Our target is the ribosomal silencing factor RsfS from Bacillota: MGAGDGLVCGKAARRARSDHETNTDKQRHGGIQLNETIKQKALGVCEVLYNKKALDIVAIHVADKTIVADWFIICSGRAVQQVKSLADEVDHKAEELGLTLRRSEGYGEGKWVVLDFADILVHIFYPDERKYYNMERLWDEDDSAIRYSLLREEEEREAARLKKEQGAKE

We start from this helical minibinder of 73 residues: SQAERQAEWIYEWYSRMMGPEARREARRAHERAMRELREVERRISDPRERDRAERKILKAFYRELRAILRRSR

A model of the two together, with the target as the first chain:
């Protein structure tokens, strides 16, 4: 999973849905390029979280189509210490993803950490807090959220299946 | 309600990142959102219609808080 390929993995997010078959619908002058870059950075954060074993990673586009895109990334850690470790890893990788951390909150308690990268907000929850606030239910109106953990798990299962088929052809 | 609890938590959480002037502006926005949520909960009995209306209010409130925060940098 080379780090360089993580940023190109914007194609992997296309499996979640929808009418993102090409970039032609979004190709305009620089403004549209900026919006695509923000989505790619959000998916890069999802990959960092996935590789660090975060649970139930969900990416939600919360801005409407006529405004600069805003993304929530929501995930869980199994324990307070893992919630803190996930936050550390995202912050550590931020520069590589072209992100600058503006603010963070909740790190000391490790129950709900928010990392504010301007157009991308990363929410890392202890599981009880995630159930209580249920942010994804309130924001995912059109069932358009990217269920990143599920997509990556499916990709890994398919890759493993193909590898077995290749080996069985000896 | 779940929507009211989320509005209270979002306000308290994001207001910690704000200076006094921005916090006052956020407080006014929070009070408006709470009034609107309570009105929706009182007037709309269909759960799906109510949930849709509450989400619209929460999204507007969230956007307003983010705008306040961005202006205060």
């Amino acid at each position: 999973m080379g780090a360089g390929d993580g940023l190109v993995c914007g194609k992997a997010a296309r499996r979640a849905r929808s009418d993102h078959e090409t970039n032609t619908d979004k190709q305009r002058h620089g403004g549209i390029q900026l919006n695509e870059t923000i989505k790619q950075k959000a998916l890069g954060v999802c990959e960092v979280l996935y590789n660090k074993k975060a649970l139930d990673i969900v990416a939600i586009h919360v801005a409407d189509k006529t405004i600069v895109a805003d993304w929530f990334i929501i995930c869980s850690g199994r324990a307070v210490q893992q919630v803190k470790s996930l936050a550390d890893e995202v912050d550590h990788k931020a520069e590589e993803l072209g992100l600058t951390l503006r603010r963070s909150e909740g790190y000391g308690e490790g129950k709900w950490v928010v990392l504010d990268f301007a157009d991308i907000l990363v929410h890392i929850f202890y599981p009880d807090e995630r159930k209580y606030y249920n942010m994804e239910r309130l924001w995912d109106e059109d069932d358009s959220a990217i269920r990143y953990s599920l997509l990556r798990e499916e990709e890994e299962r398919e890759a493993a299946r193909l590898k077995k088929e290749q080996g069985a052809k000896e | 309600s779940q929507a009211e609890r989320q509005a209270e938590w979002i306000y308290e959480w994001y207001s910690r990142m704000m200076g006094p002037e921005a916090r006052r502006e956020a407080r006014r926005a929070h009070e408006r959102a709470m009034r609107e949520l309570r009105e929706v909960e009182r007037r709309i009995s269909d759960p799906r219609e109510r949930d849709r209306a509450e989400r619209k209010i929460l999204k507007a409130f969230y956007r307003e808080l983010r705008a306040i925060l961005r202006r205060s940098r």

Let's look at the site on RsfS. Its strands present the hydrophobic F72, W112, V114 and L121, along with the charged R102, R103 and E105. Helical segments add Y132, Y133, M135, R137, L138 and W139, and loops supply V62 and acids such as D70, D119 and D142.

Every structure here is a model, and every effect on binding is an estimate untested by experiment. We compare each trial with the best design so far, which we call the reference.

## Trial 1: K59I + R70S

We begin with two swaps that remove positive charges from the binder's third helix. The starting design cannot be placed reliably on RsfS, so we can't say what either residue touches. Predicted affinity decreases. The variant's placement is uncertain too, leaving no contacts to explain the drop.

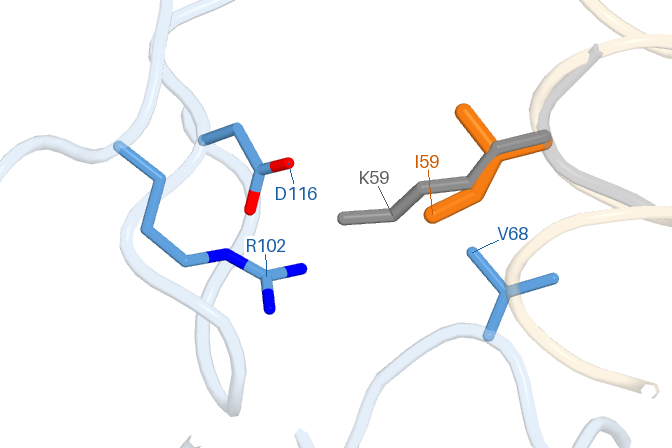
K59I near target V68, R102 and D116, with the old side chain in gray, the new one in orange and target residues in blue. The close-ups each come from a single predicted structure, whose polar contacts are dashed; a bond that most other predictions lack is treated as absent in the text.

## Trial 2: Y62L

On the same helix, a tyrosine with unknown partners becomes a smaller, nonaromatic leucine. The swap is computed to be unfavorable. With neither design settling into a trustworthy position, the reason stays open.

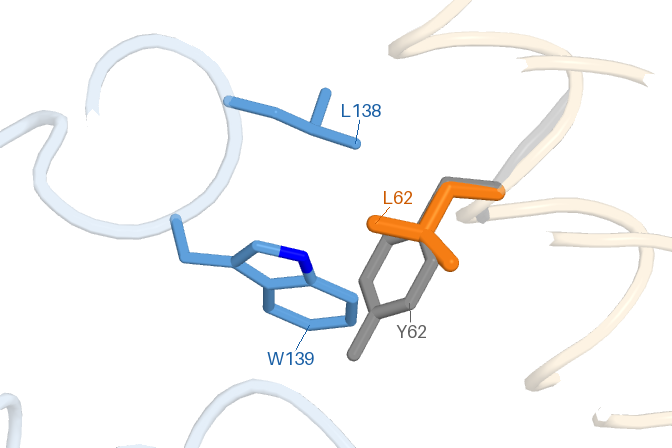
Y62L with target L138 and W139.

## Trial 3: Q6Y + R55L

Now the binder's first helix gains an aromatic ring, and its third trades an arginine for leucine. Neither original residue has contacts we can assign. The modelled interaction gets weaker, and again there is no dependable structure to interpret.

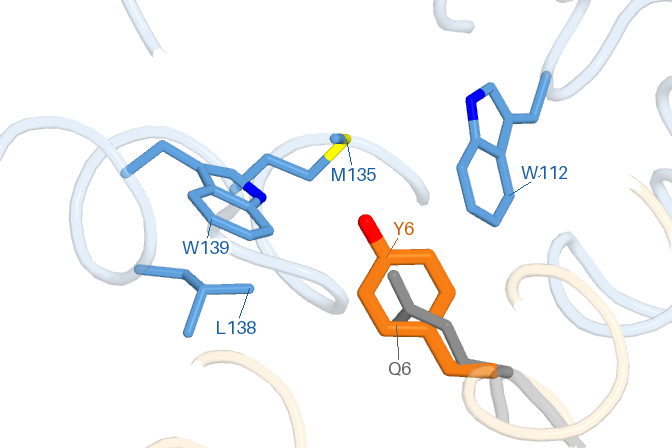
Q6Y with target W112, M135, L138 and W139.

## Trial 4: Q6N + Y62L

Here we shorten binder Q6 by one carbon and repeat the leucine at 62, still without knowing what the old residues touch. Predicted affinity falls. The docking remains too uncertain to tell us why, and the starting design stays the reference.

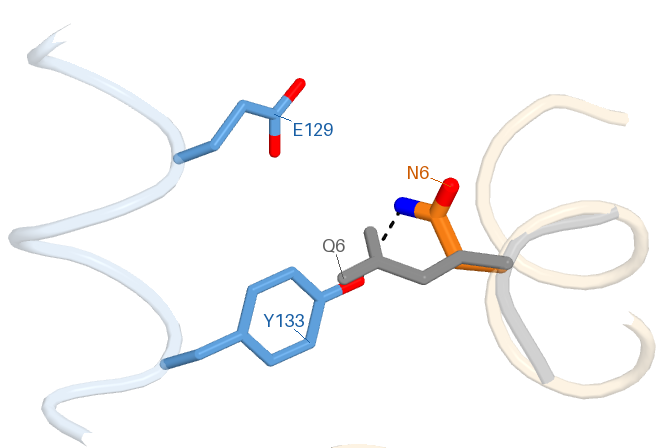
Q6N with target E129 and Y133.

## Trial 5: S72D

Binder S72, whose partners are also unknown, lies in the loop at the chain's end. We make it an aspartate. Predicted affinity increases greatly, and this becomes the reference.

We can now read the interface. Binder D72 forms a salt bridge and a backbone hydrogen bond with target R103. Pairing opposite charges probably anchors the tail and helps define how the whole binder sits.

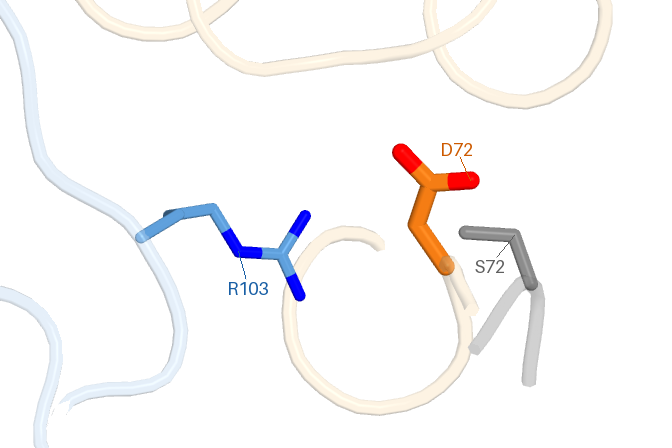
S72D with target R103.

## Trial 6: R66A

In the third helix, binder R66 forms a salt bridge with target D70, hydrogen bonds to the backbone of A118 and rests against L121. We cut it back to alanine. The modelled interaction gets much weaker, and the binder no longer has a reliable placement. This particular reference seems to depend on those arginine contacts, with nothing to make up for their loss.

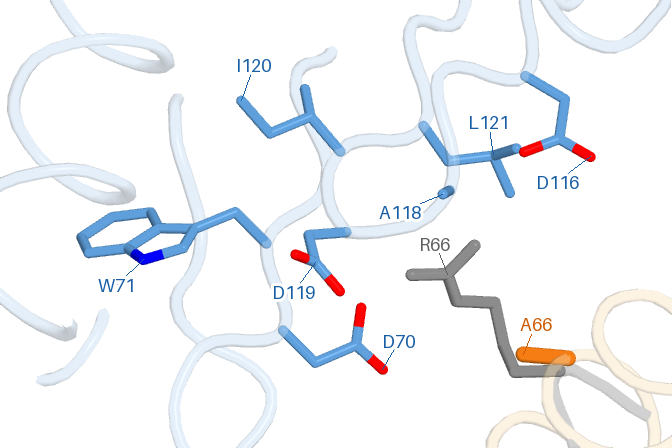
R66A with target D70, A118, D119 and L121.

## Trial 7: L58F

Binder L58, also in the third helix, leans on target L138. Swapping it for phenylalanine is computed to be strongly unfavorable. The variant's position is too doubtful to give us new contacts, but a broad, rigid ring may fit poorly where an aliphatic chain sits comfortably.

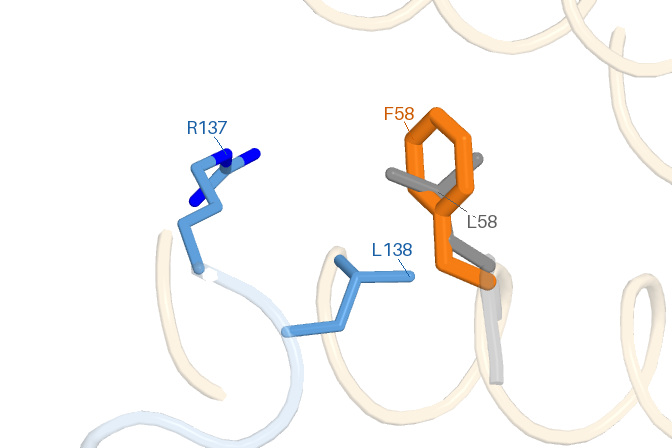
L58F with target R137 and L138.

## Trial 8: R66I + R70H

Next we replace two arginines in the third helix. Binder R66 reaches target D70, A118 and L121, while binder R70 makes a salt bridge with target D119 and a backbone hydrogen bond to R102. Predicted affinity drops sharply, and the docking becomes uncertain. Isoleucine and a mostly neutral histidine are probably poor partners for those acids, though we can't isolate either swap's share.

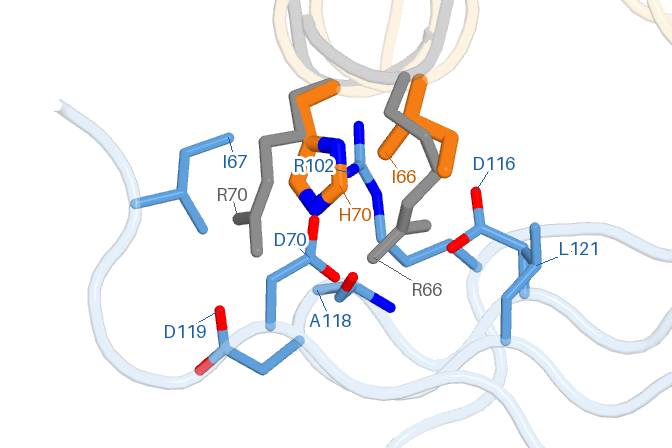
R66I + R70H with target D70, R102, A118, D119 and L121.

## Trial 9: Q6I + D72P

Binder Q6 hydrogen bonds to target R137 and the backbone of Y133 and N134, and binder D72 holds target R103. With isoleucine and proline in their places, the modelled interaction gets weaker.

I6 touches target L138, but P72 finds no lasting partner. Packing changes elsewhere too, with binder Y62 leaving target M135 and W139. Given trial 5, losing the tail's salt bridge is a plausible cause, although both swaps may contribute.

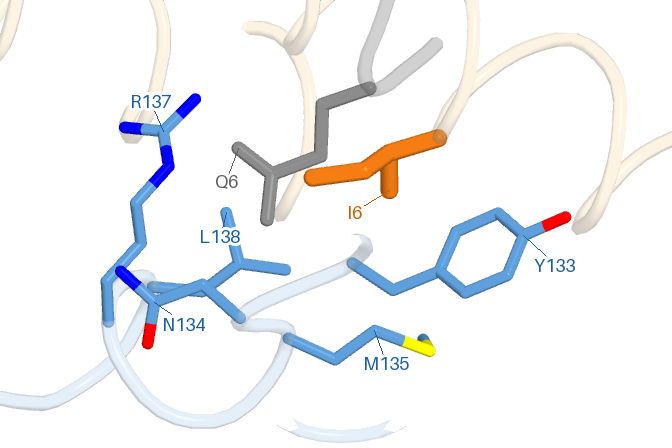
Q6I with target Y133, N134, R137 and L138.

## Trial 10: K59Y

Binder K59 lies along target L138 and W139, hydrogen bonds to the L138 backbone and forms a salt bridge with D142. What happens with tyrosine? Predicted affinity decreases steeply, and the binder cannot be positioned with confidence. Lysine probably suits this spot because it combines a slender hydrocarbon stem with a positive tip, and tyrosine has neither.

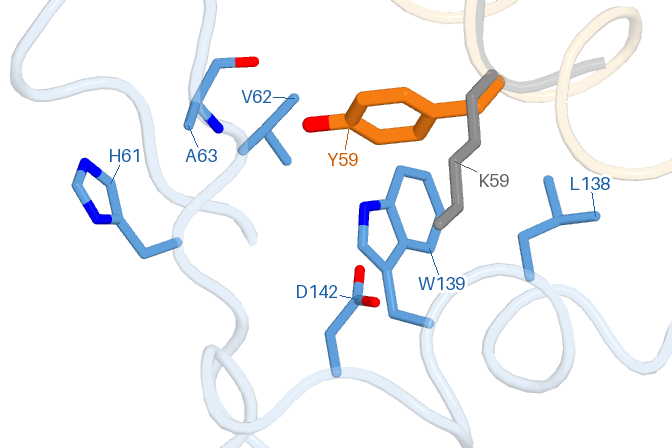
K59Y with target L138, W139 and D142.

## Trial 11: W13M

In the first helix, binder W13 sits against target E105 and W112. The swap to methionine is computed to be favorable, so it joins S72D in the reference.

M13 keeps both partners and also reaches target V114. Its flexible chain likely follows the surface of these strands better than a rigid indole does. A smaller side chain can sometimes reach what a larger one misses.

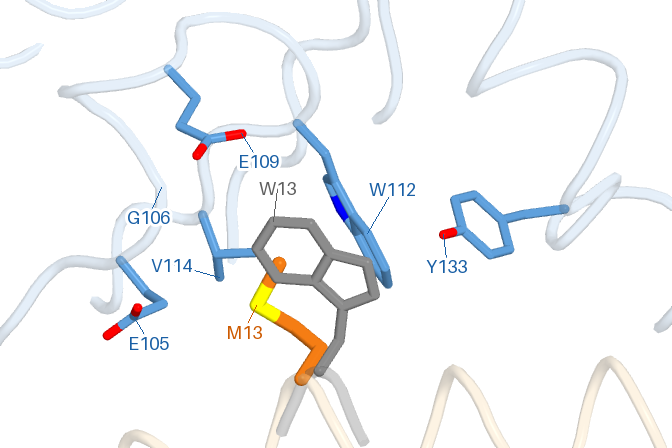
W13M with target E105, W112 and V114.

## Trial 12: W9Q + M17F

Both swaps are in the first helix. Binder W9 touches target Y133, while M17 nestles against target R103, E105 and V114 and makes a backbone hydrogen bond to R103. The modelled interaction gets far weaker.

Q9 meets target Y132 and Y133 and hydrogen bonds to the Y132 backbone. F17 lies on target E105 and G106, giving up R103 and V114. The whole binder shifts, gaining salt bridges elsewhere, but its M13 leaves target V114 and its Y14 leaves target L121. Lost packing on the strands may outweigh the gains, though neither swap is tested alone.

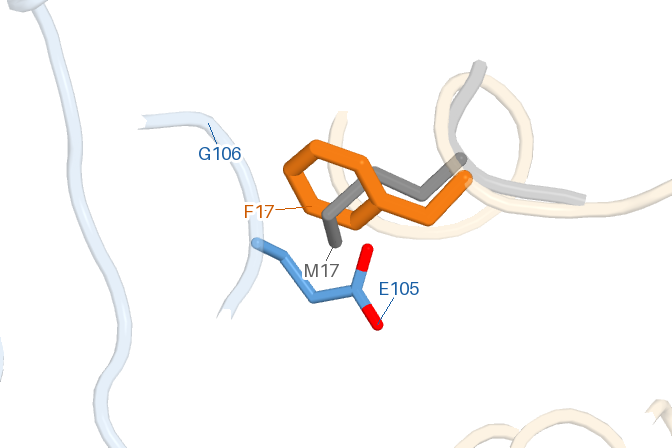
M17F with target E105 and G106.

## Trial 13: Q6A + Y14F

This pair removes hydrogen bonding groups from the first helix. Binder Q6 bonds to target Y133, N134 and R137, and Y14 bonds to target H123 while touching both it and L121. Predicted affinity is essentially unchanged, and we keep the reference.

A6 makes no consistent contact, F14 retains target L121, and binder W9 picks up target F125. Those hydrogen bonds may add little overall, or the new packing may offset their loss.

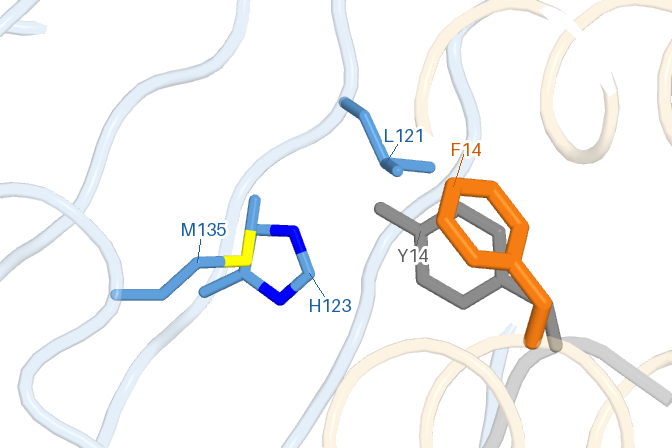
Y14F with target L121, H123 and M135.

## Trial 14: R70D

In the current reference, binder R70 forms salt bridges with the target's D70 and D119. Reversing its charge is computed to be highly unfavorable.

The new aspartate has no stable partner. The binder's D72 also loses its salt bridge to target R103, and its R66 ends up near the like-charged target R102. The likely explanation is that an acid facing acidic loops turns attraction into repulsion and unsettles this end of the binder.

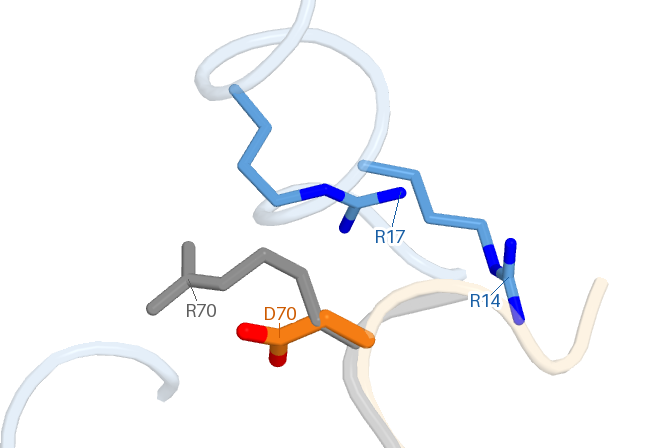
R70D with target R14 and R17, the old binder overlaid on the new pose.

## Trial 15: Q6W + L69I

We put tryptophan in place of binder Q6, with its bonds to target Y133, N134 and R137. In the third helix, L69, which touches target R103, becomes isoleucine. Predicted affinity decreases.

W6 keeps the bonds to the target backbone and lies against R137 and L138, while I69 adds a backbone hydrogen bond to target R103. Elsewhere, packing is lost between binder Y14 and target H123, and between binder R70 and target D119. These mixed changes don't clearly explain the result.

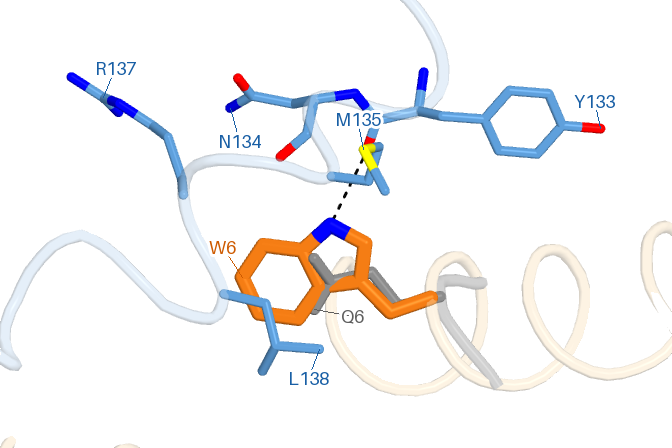
Q6W with target Y133, N134, R137 and L138.

## Trial 16: W9M + L58M

Binder W9 rests on target Y133, and binder L58 on target L138. Both become methionine. The modelled interaction gets stronger, and we carry both swaps forward.

M9 now touches target Y132 as well as Y133, and M58 keeps L138, although binder Q6 loses its bond to target R137. Flexible chains may fit these helical surfaces more easily, which would agree with the result for phenylalanine at 58. The credit belongs to the pair.

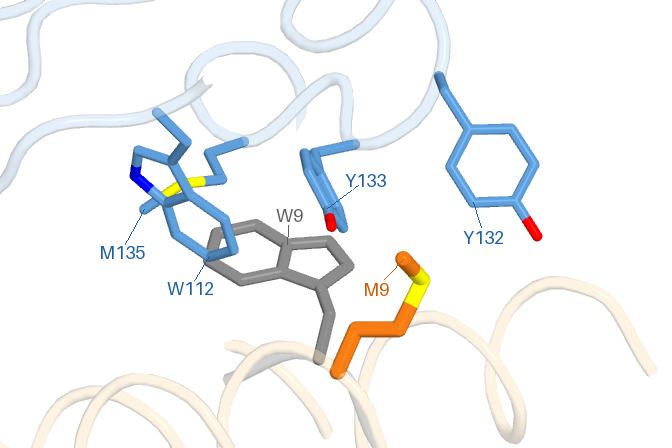
W9M with target W112, Y132, Y133 and M135.

## Trial 17: R63L + R66A

In the third helix, binder R63 touches target V62, and R66 still engages target D70, A118 and L121. We swap them for leucine and alanine. Predicted affinity increases by a large margin, giving us a new reference.

L63 contacts target V62 and W139, and A66 sits against target F72. The first helix adjusts too, bringing binder Q2 and Q6 onto target Y132, while Y14 loses its hydrogen bond to target H123.

Remember that R66A alone is computed to be very unfavorable in trial 6. Perhaps the leucine's packing lets a close hydrophobic fit replace the arginine's polar contacts. But this design also carries three methionine swaps absent from that trial, so we can't credit L63 alone.

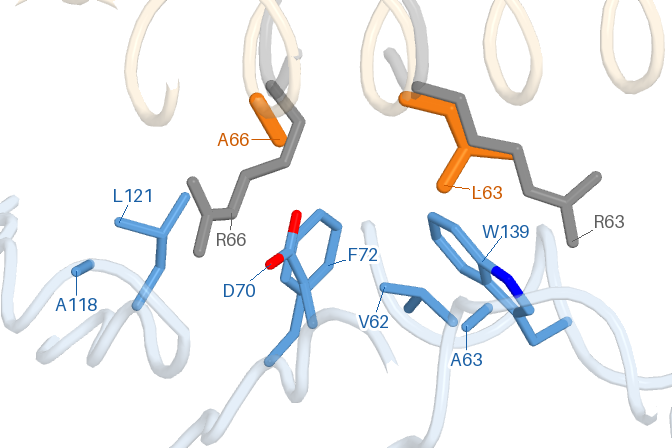
R63L + R66A with target V62, D70, F72 and W139.

## What this target wants

The best design overall carries W9M + W13M + L58M + R63L + R66A + S72D. Its interface is confidently modelled, and its predicted affinity is far above that of the start.

Here is its sequence: SQAERQAEMIYEMYSRMMGPEARREARRAHERAMRELREVERRISDPRERDRAERKIMKAFYLELAAILRRDR

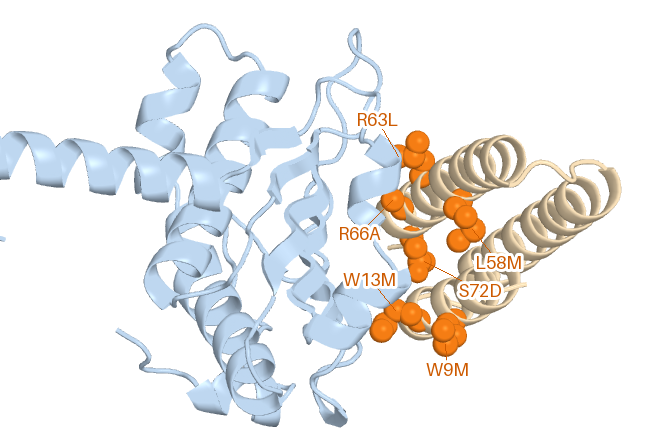
The whole final complex, with the target in pale blue, the binder in pale orange and side chains that differ from the start as orange spheres.

So what do the predictions favor? On the binder's first helix, they favor adaptable hydrophobic side chains: M13 and M17 over target E105 and V114, and M9 against target Y133. Binder I10 adds packing on target W112, and an aromatic ring at 14 covers target L121. The side-chain hydrogen bonds at 6 and 14 appear dispensable.

On the third helix, they favor nonpolar contact with target V62, F72, M135, L138 and W139, supplied by binder M58, Y62, L63 and A66. The small alanine is favored only in the design that also has L63 and the added methionines.

Around that packing, they favor complementary charges: lysine at binder position 59 for target D142, arginine at 70 for target D70 and D119, and aspartate at 72 for target R103. The final model also pairs binder R16 with target E105, and binder D51 with target R137.

Finally, the predictions argue against aromatic rings at binder positions 58 and 59, and possibly 17, against an acid at 70, and against giving up the acid at 72. Removing R66 looks costly unless the surrounding packing changes with it.